# Fitting a nanobody to a greasy helix and an acidic loop

A surface that is part hydrocarbon and part charge asks two things of a binder: cover the nonpolar side chains, and avoid burying polar groups without a partner. This site, on a putative acetyltransferase from Brochothrix, has both kinds of chemistry. A helix displays leucine and phenylalanine among lysines, and a nearby loop mixes leucines with aspartates.

Target sequence: MHFIQVTTKEQLQEAFKIRFTVFVDEQGVDAAHELDDFDSLGSTAIHLIFVDNEKTIGAARLRFIDDCAKMERICVLAEYRKGGVGRLIMTGLENIARDKQMTFAKLHGQTQAEGFYNKLGYEKSSDIFFEEGIPHIEMKKTL

Starting nanobody (VHH): QVQLQESGGGLVQPGGSLRLSCAASGTIVSKNIMGWYRQAPGKERELVASISLEDIVLYAESVEGRFTISRDNVKNTLYLQMNSLKPEDTAMYYCRDNKYKSWGQGTQVTVSS

Folding the sequences together gives this model.
């Protein structure tokens, strides 16, 4: 498994397909809310796909706000969700953020994933709030 | 203010075709993520097709190969060409501008045997 930073329309389409499969079809996010203004090659966001044996199996998006890297849309196809894949993805995103000289990373994690992010050094930094009807918390890490 | 006006719906036999149009004002169709959604009675609204800034298209699995989303930048209009229509395609079809989160009023498509 390895990262590809999205630079082509075909790669971005792969990222969108993974996100729709996981967030819309599986989790019930409203399809009208899944894509936003950061979902283009010309945006300031960095899009990533995760590839295993030439199959796209995951996607993520990074935005940079001041000195903070916001990690968004982190998803992996259900059949590839082994314990090591999530850690590998987060490590890769953090390395990109460090290469961009970011001081912090943050994310809006679904509440059932808090333990996973804690093990990676993220700490809760908000009360529970709802995004797309799913409970979330903000979590931050110093890079 | 964004205004989206759908047209082109109607009654059609199974296997027939329709072309939906969404005329837009207050937004630029070629500069935004645009989409077609549908809602059948008693069901939740679902994505039919979307088109992004680089003309990256996504289709619902149920319509892929039968429907084509496109846009005309001169007319500032979004289209949905619907071929090989089935009774399960019966729904109200809505145009949406993702940047301003605006919806049209919808156009009814009815496919009856």
């Amino acid at each position: 498994m390895h990262f590809i930073q999205v630079t082509t329309k075909e790669q971005l389409q792969e990222a969108f397909k993974i996100r729709f499969t996981v967030f819309v079809d599986e989790q019930g996010v409203d399809a009208a809310h899944e894509l936003d203004d950061f979902d283009s090659l010309g945006s300031t966001a960095i899009h990533l796909i995760f590839v295993d044996n030439e199959k796209t199996i995951g996607a993520a998006r990074l935005r940079f706000i001041d000195d903070c890297a916001k990690m968004e849309r982190i998803c992996v196809l259900a059949e590839y969700r082994k314990g090591g894949v999530g850690r590998l993805i987060m490590t890769g995103l953090e390395n990109i953020a460090r290469d961009k000289q970011m001081t912090f990373a943050k994310l809006h994690g679904q509440t059932q994933a808090e333990g996973f992010y804690n093990k990676l050094g993220y700490e809760k930094s908000s009360d529970i709030f709802f995004e797309e009807g799913i409970p979330h918390i903000e979590m931050k890490k110093t890079l | 203010q964004v205004q989206l006006q759908e047209s082109g719906g109607g009654l059609v036999q199974p296997g027939g075709s329709l072309r939906l149009s969404c005329a837009a004002s207050g937004t630029i169709v070629s500069k935004n993520i645009m989409g077609w959604y549908r809602q059948a009675p008693g069901k939740e609204r679902e994505l039919v097709a979307s088109i992004s800034l680089e003309d990256i298209v996504l289709y619902a699995e149920s319509v892929e190969g039968r429907f084509t989303i496109s846009r005309d930048n001169v007319k500032n209009t979004l289209y949905l060409q619907m071929n090989s229509l089935k009774p399960e395609d019966t729904a109200m079809y809505y145009c949406r501008d993702n940047k301003y989160k605006s919806w049209g009023q919808g156009t009814q498509v009815t496919v009856s045997s």

Numbering is sequential along each chain and follows no antibody scheme. All structures and outcomes here were computed, with each effect drawn from comparing predicted interfaces, and none was measured.

At the start, the nanobody's CDR2 lay along the target's K9 to F20 helix and reached its loop at S40 and L41. CDR1, CDR3 and the framework met the target from A31 to L35, with framework L47 against target F20. Each round mutated the best design so far, called the template.

## Round 1: I56→V

I56→V left predicted binding about where it was. In CDR2, I56 rested against target K9, L12, Q13 and F16, and valine reached the same residues with one carbon fewer. Binder E64 also gained a salt bridge to target K17, without evident benefit. Either branched side chain seemed to suit this patch, and the template kept isoleucine.

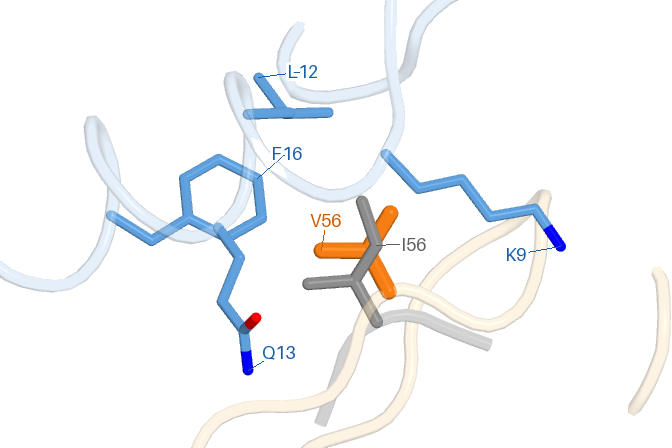
I56→V beside target K9, L12, Q13 and F16, with the old side chain in gray, the new one in orange and target residues in blue. In every panel, a dashed line is a polar contact in that particular model; a bond that most other predictions lack is treated as absent in the text.

## Round 2: E54→H + R96→W + N98→M

Adding E54→H + R96→W + N98→M was predicted to make binding much weaker. Each original residue had hydrogen-bonded to the target's backbone: E54 in CDR2 to L41, and R96 and N98 in CDR3 to A32 and L35. The variant had no reliable docked position and was dropped, with the blame impossible to divide.

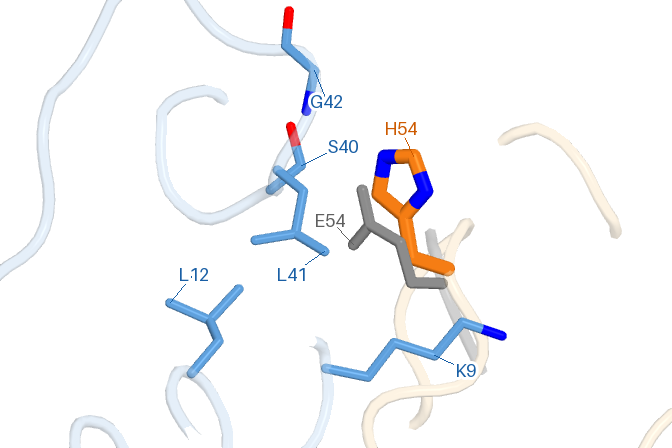
E54→H near target K9, L12, S40, L41 and G42.

## Round 3: N98→K

The modelled affinity with N98→K fell far below the template's, and the complex could not be placed with confidence. Asparagine's short amide had bonded to the backbone of target L35. Lysine is longer, charged and unable to accept a hydrogen bond, so it probably could not reproduce that geometry. N98 stayed.

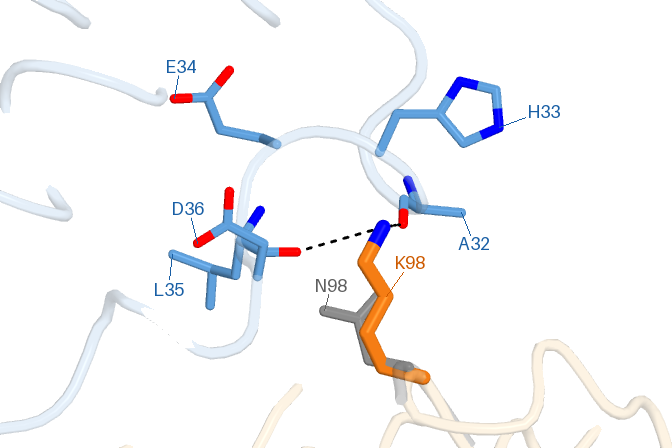
N98→K alongside target A32, H33, E34, L35 and D36.

## Round 4: E54→I + I56→N + R96→T

Next came E54→I + I56→N + R96→T, which sharply diminished predicted binding. The set removed the side chains bonding to the backbone at target L41 and A32, and put an amide where isoleucine had covered L12 and F16. Any of these could have hurt. No dependable pose emerged, and none was kept.

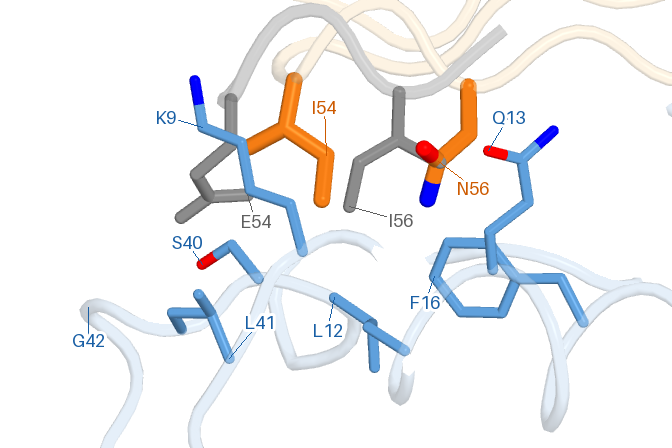
E54→I + I56→N with target K9, L12, Q13, F16, S40, L41 and G42.

## Round 5: S52→T

S52→T moved predicted binding upward. Serine at this CDR2 position had made no steady contact, whereas threonine grazed target F16, L35 and D39. Binder E54 meanwhile stopped leaning on target K9. Threonine keeps the hydroxyl and adds a methyl, which may have filled a little space between the target's helix and loop. This became the template.

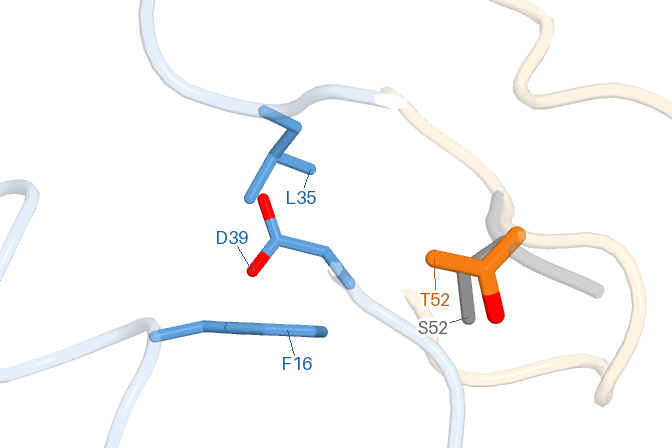
S52→T among target F16, L35 and D39.

## Round 6: L53→I + I56→L + R96→L

With L53→I + I56→L + R96→L, binding was expected to be far weaker. Binder position 53 came into fuller contact with target S40, but L56 held only K9 and L12, losing Q13 and F16. Binder L96 still touched target A32 but could not bond to its backbone. Either loss might explain the drop, and the template was unchanged.

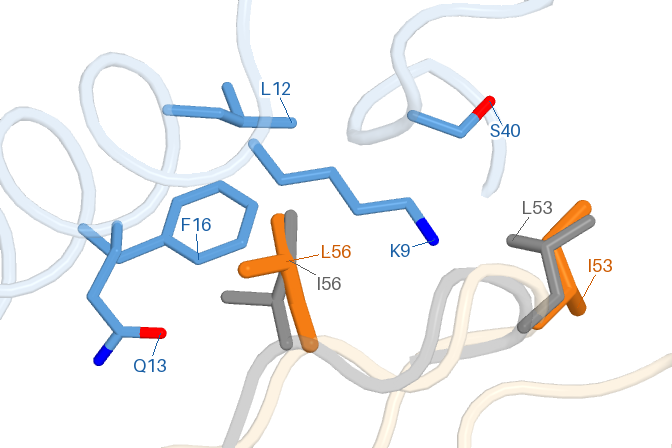
I56→L + L53→I with target K9, L12, Q13, F16 and S40.

## Round 7: L53→D + E54→K + I56→R

The computed affinity of L53→D + E54→K + I56→R trailed the template's by a wide margin, and its docking was uncertain. Binder positions 54 and 56 had both contacted target K9, so positive charges there may have been repelled. Aspartate also replaced a leucine that had brushed target S40. The set was discarded without a single cause being isolated.

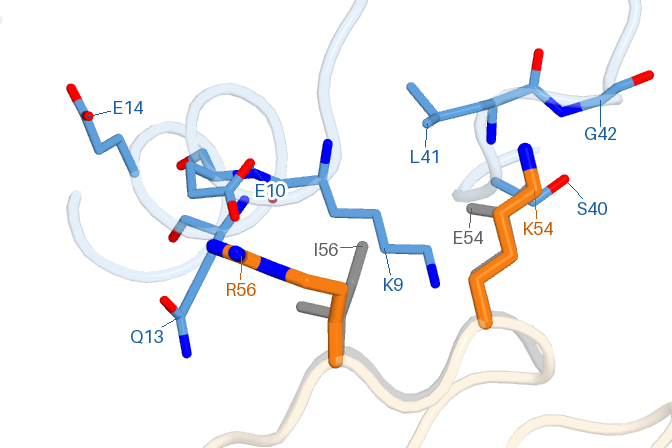
I56→R + E54→K, laid onto the earlier design's pose, with target K9, E10, Q13, E14, S40, L41 and G42.

## Round 8: E54→N

E54→N greatly reduced predicted binding. Asparagine kept the backbone hydrogen bond to target K9, the contacts with S40 and L41, and the bond to L41's backbone. It lost the template's bond to the G42 backbone and added contact with K9. Such similar contacts hardly explain so large a drop, which suggests that the missing negative charge mattered. Glutamate stayed.

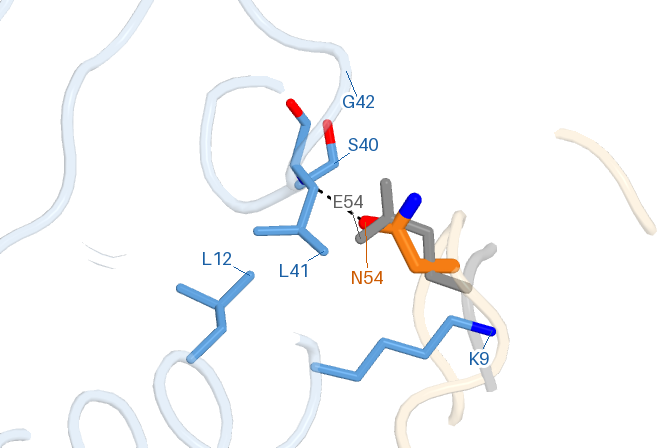
E54→N beside target K9, L12, S40, L41 and G42.

## Round 9: E54→H

For E54→H alone, predicted binding went steeply down, and no trustworthy pose was found. A bulky, mostly neutral ring was presumably a poor substitute for the carboxylate that had bonded to the backbone of target L41 and G42. This rejected mutation could by itself have accounted for round 2.

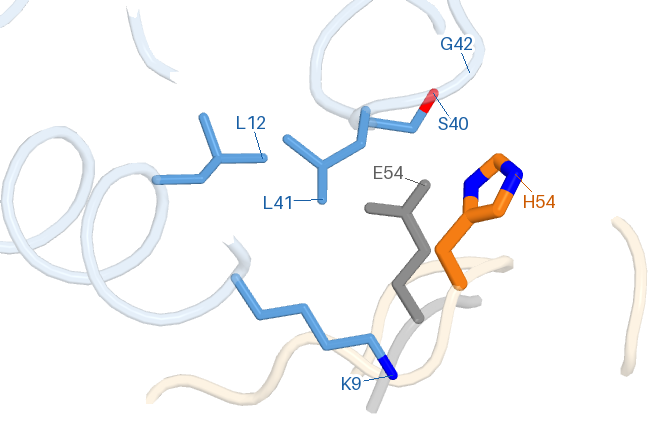
E54→H shown with target K9, L12, S40, L41 and G42.

## Round 10: I33→F

Putting I33→F into CDR1 was predicted to weaken binding greatly. Isoleucine had rested on target L35 and D36, and phenylalanine kept these while also reaching D39. The ring may have crowded the loop or shielded its aspartates from water without offering a polar partner. More contact did not help, and I33 remained.

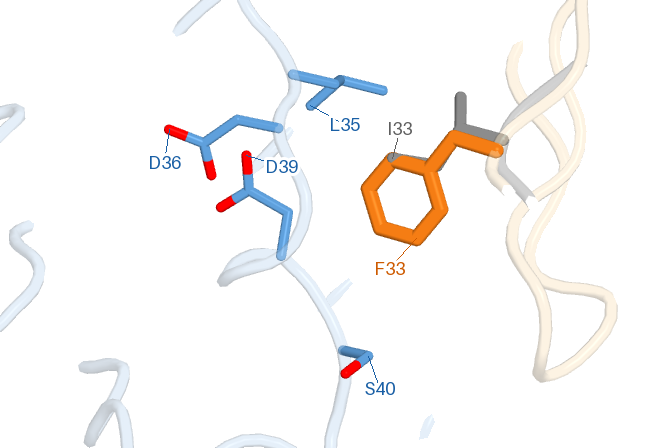
I33→F against target L35, D36, D39 and S40.

## Round 11: E54→L

E54→L gave a modelled affinity far short of the template's, with no convincing placement on the target. Leucine might seem a natural neighbour for target L41, but its side chain cannot hydrogen-bond to the backbone there as glutamate did. Nonpolar contact was apparently no replacement, and the mutation was set aside.

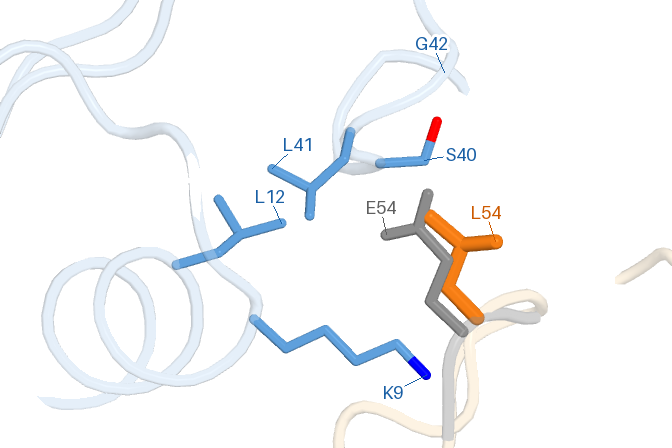
E54→L next to target K9, L12, S40, L41 and G42.

## Round 12: E54→D

E54→D enhanced predicted binding and entered the template. Aspartate retained the backbone hydrogen bond to target K9, the contacts with S40 and L41, and the bond to L41's backbone.

Like asparagine in round 8, it gave up the bond to G42, so that loss was unlikely to explain asparagine's result. The two are nearly the same size, which points to charge as the difference. Aspartate's edge over glutamate may have come from holding that charge on a shorter, less flexible arm.

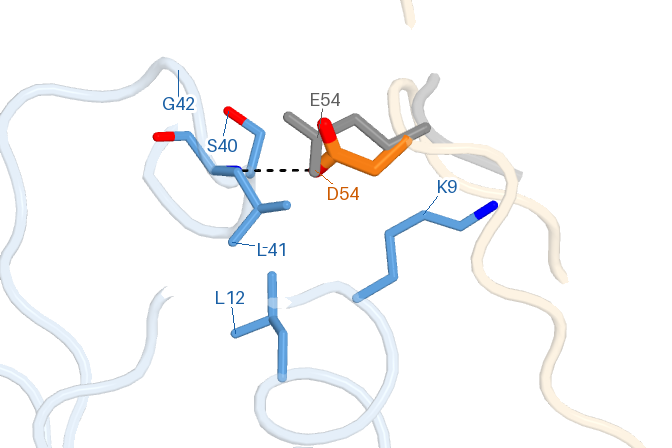
E54→D with target K9, L12, S40, L41 and G42.

## Round 13: L58→M

L58→M shifted predicted binding in neither direction to speak of. In CDR2, leucine had covered target F16 and F20, and the longer methionine added K17. Binder L47 gained contact with target A31, while binder D54 lost its backbone bond to K9. Gains and losses may have cancelled, and the template kept leucine.

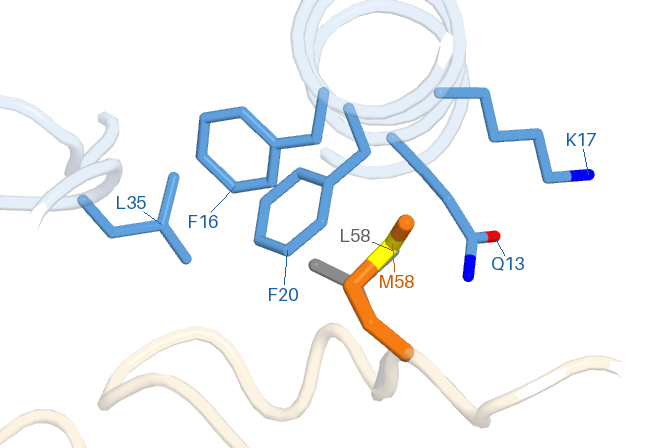
L58→M near target Q13, F16, K17, F20 and L35.

## Round 14: D54→V + L58→V + K99→R

Adding D54→V + L58→V + K99→R was expected to loosen binding substantially. The set removed the carboxylate at target L41, shortened the side chain over F16 and F20, and altered a CDR3 residue that only skimmed D37. The pose became unreliable and the variant was dropped. Earlier rounds made D54→V the leading suspect, though it was not tested alone.

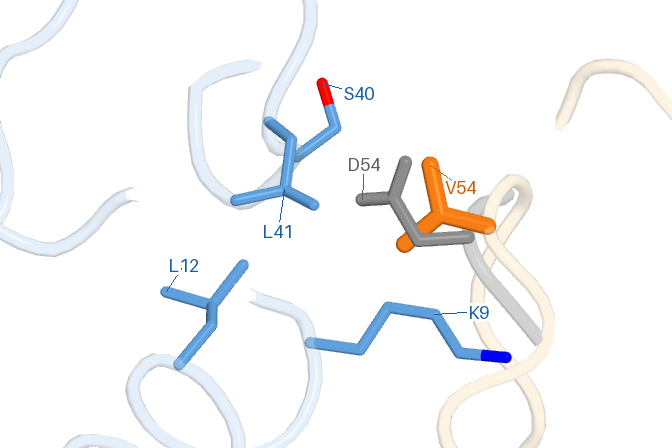
D54→V, laid onto the earlier design's pose, with target K9, L12, S40 and L41.

## Round 15: I33→H + T52→I + N98→Y

The predicted affinity of I33→H + T52→I + N98→Y lagged far behind the template's, and the binding mode was unresolved. All three original residues had met target L35, with N98 bonding to its backbone. Two rings and a larger branched side chain may have overfilled that area. None was carried forward.

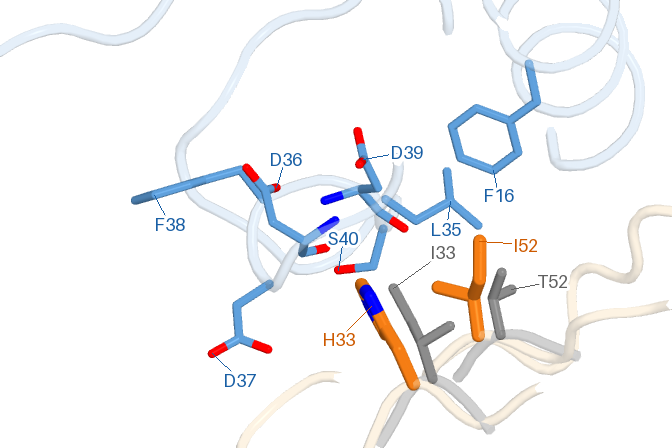
I33→H + T52→I with target F16, L35, D36, D37, F38, D39 and S40.

## Round 16: L58→I

L58→I left computed binding essentially unaffected. Isoleucine covered target F16 and F20 as leucine had, and binder L47 again picked up target A31. Together with round 13, this suggested that the aromatic pair accepts medium-sized nonpolar partners of various shapes. Leucine stayed.

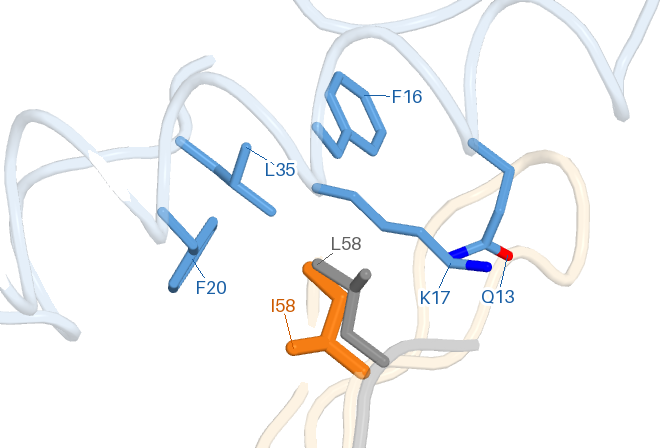
L58→I beside target Q13, F16, K17, F20 and L35.

## Round 17: I56→V + V57→T + K99→R

I56→V + V57→T + K99→R held predicted binding roughly level. Binder V56 kept isoleucine's contacts, and R99 skimmed target D37 as lysine had. Position 57 in CDR2 bonded to target Q13 through its backbone, which threonine could do as well as valine. Binder T52 settled against target F16 and L58 reached K17, but the template did not change.

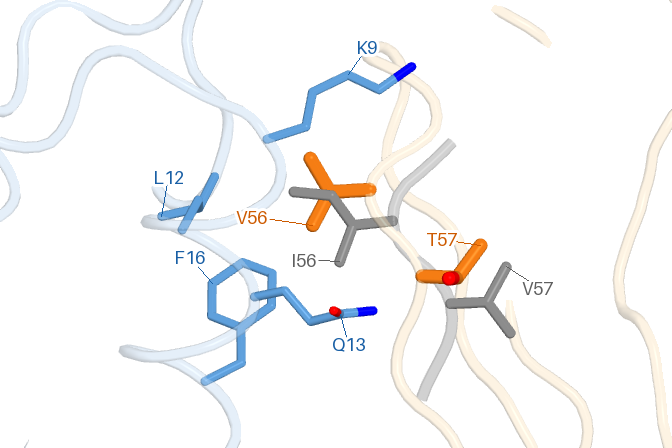
I56→V + V57→T with target K9, L12, Q13 and F16.

## Round 18: I28→D + L53→V + V57→T

Adding I28→D + L53→V + V57→T was predicted to make binding tighter, and all three joined the template. Position 28 in CDR1 had no steady target contact before or after. Binder V53 lightly touched target S40, where leucine no longer had a steady contact, and T57 kept the backbone bond to Q13. These small differences do not explain the gain, and no one mutation can be credited.

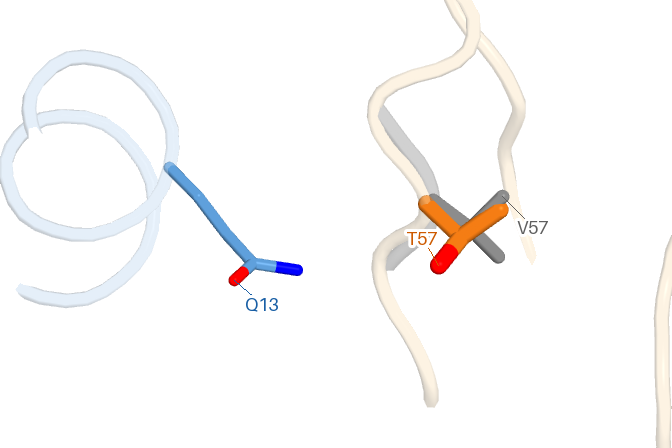
V57→T beside target Q13.

## The resulting design

Round 18 gave the best design overall, carrying I28→D + S52→T + L53→V + E54→D + V57→T. Its interface was modelled with confidence, and its predicted binding was far better than that of the starting nanobody.

Final sequence: QVQLQESGGGLVQPGGSLRLSCAASGTDVSKNIMGWYRQAPGKERELVASITVDDITLYAESVEGRFTISRDNVKNTLYLQMNSLKPEDTAMYYCRDNKYKSWGQGTQVTVSS

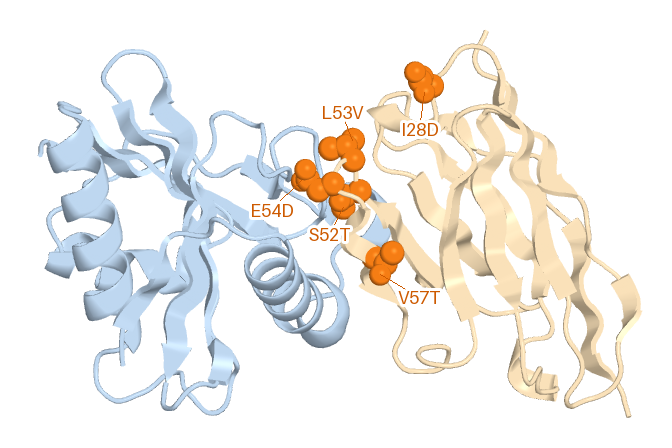
The whole final complex, with the target in pale blue, the binder in pale orange and side chains that differ from the start as orange spheres.

## What this target wants from a binder

The predictions favor an acid at binder position 54, preferably aspartate, beside target K9, S40 and L41. Every variant without one fared much worse, even when its contacts looked similar.

Along the target's helix, they favor medium-sized nonpolar side chains: isoleucine or valine at binder position 56 over L12 and F16, and leucine, isoleucine or methionine at 58 over F16 and F20. Position 57 bonds to target Q13 through its backbone and accommodates valine or threonine. At 52, threonine is preferred to serine.

Around target A31 to D36, the favored design keeps binder I33, along with R96 and N98 for their hydrogen bonds to the target's backbone. R96 was only ever changed alongside other residues, so its importance is less certain. Framework Y37, L47 and W103 complete the interface but were never varied.

The predictions argue against neutral or positive residues at binder position 54, phenylalanine at 33 and lysine at 98. Across this site, they favor modest changes in size that preserve charge and backbone hydrogen bonds over simply adding contact.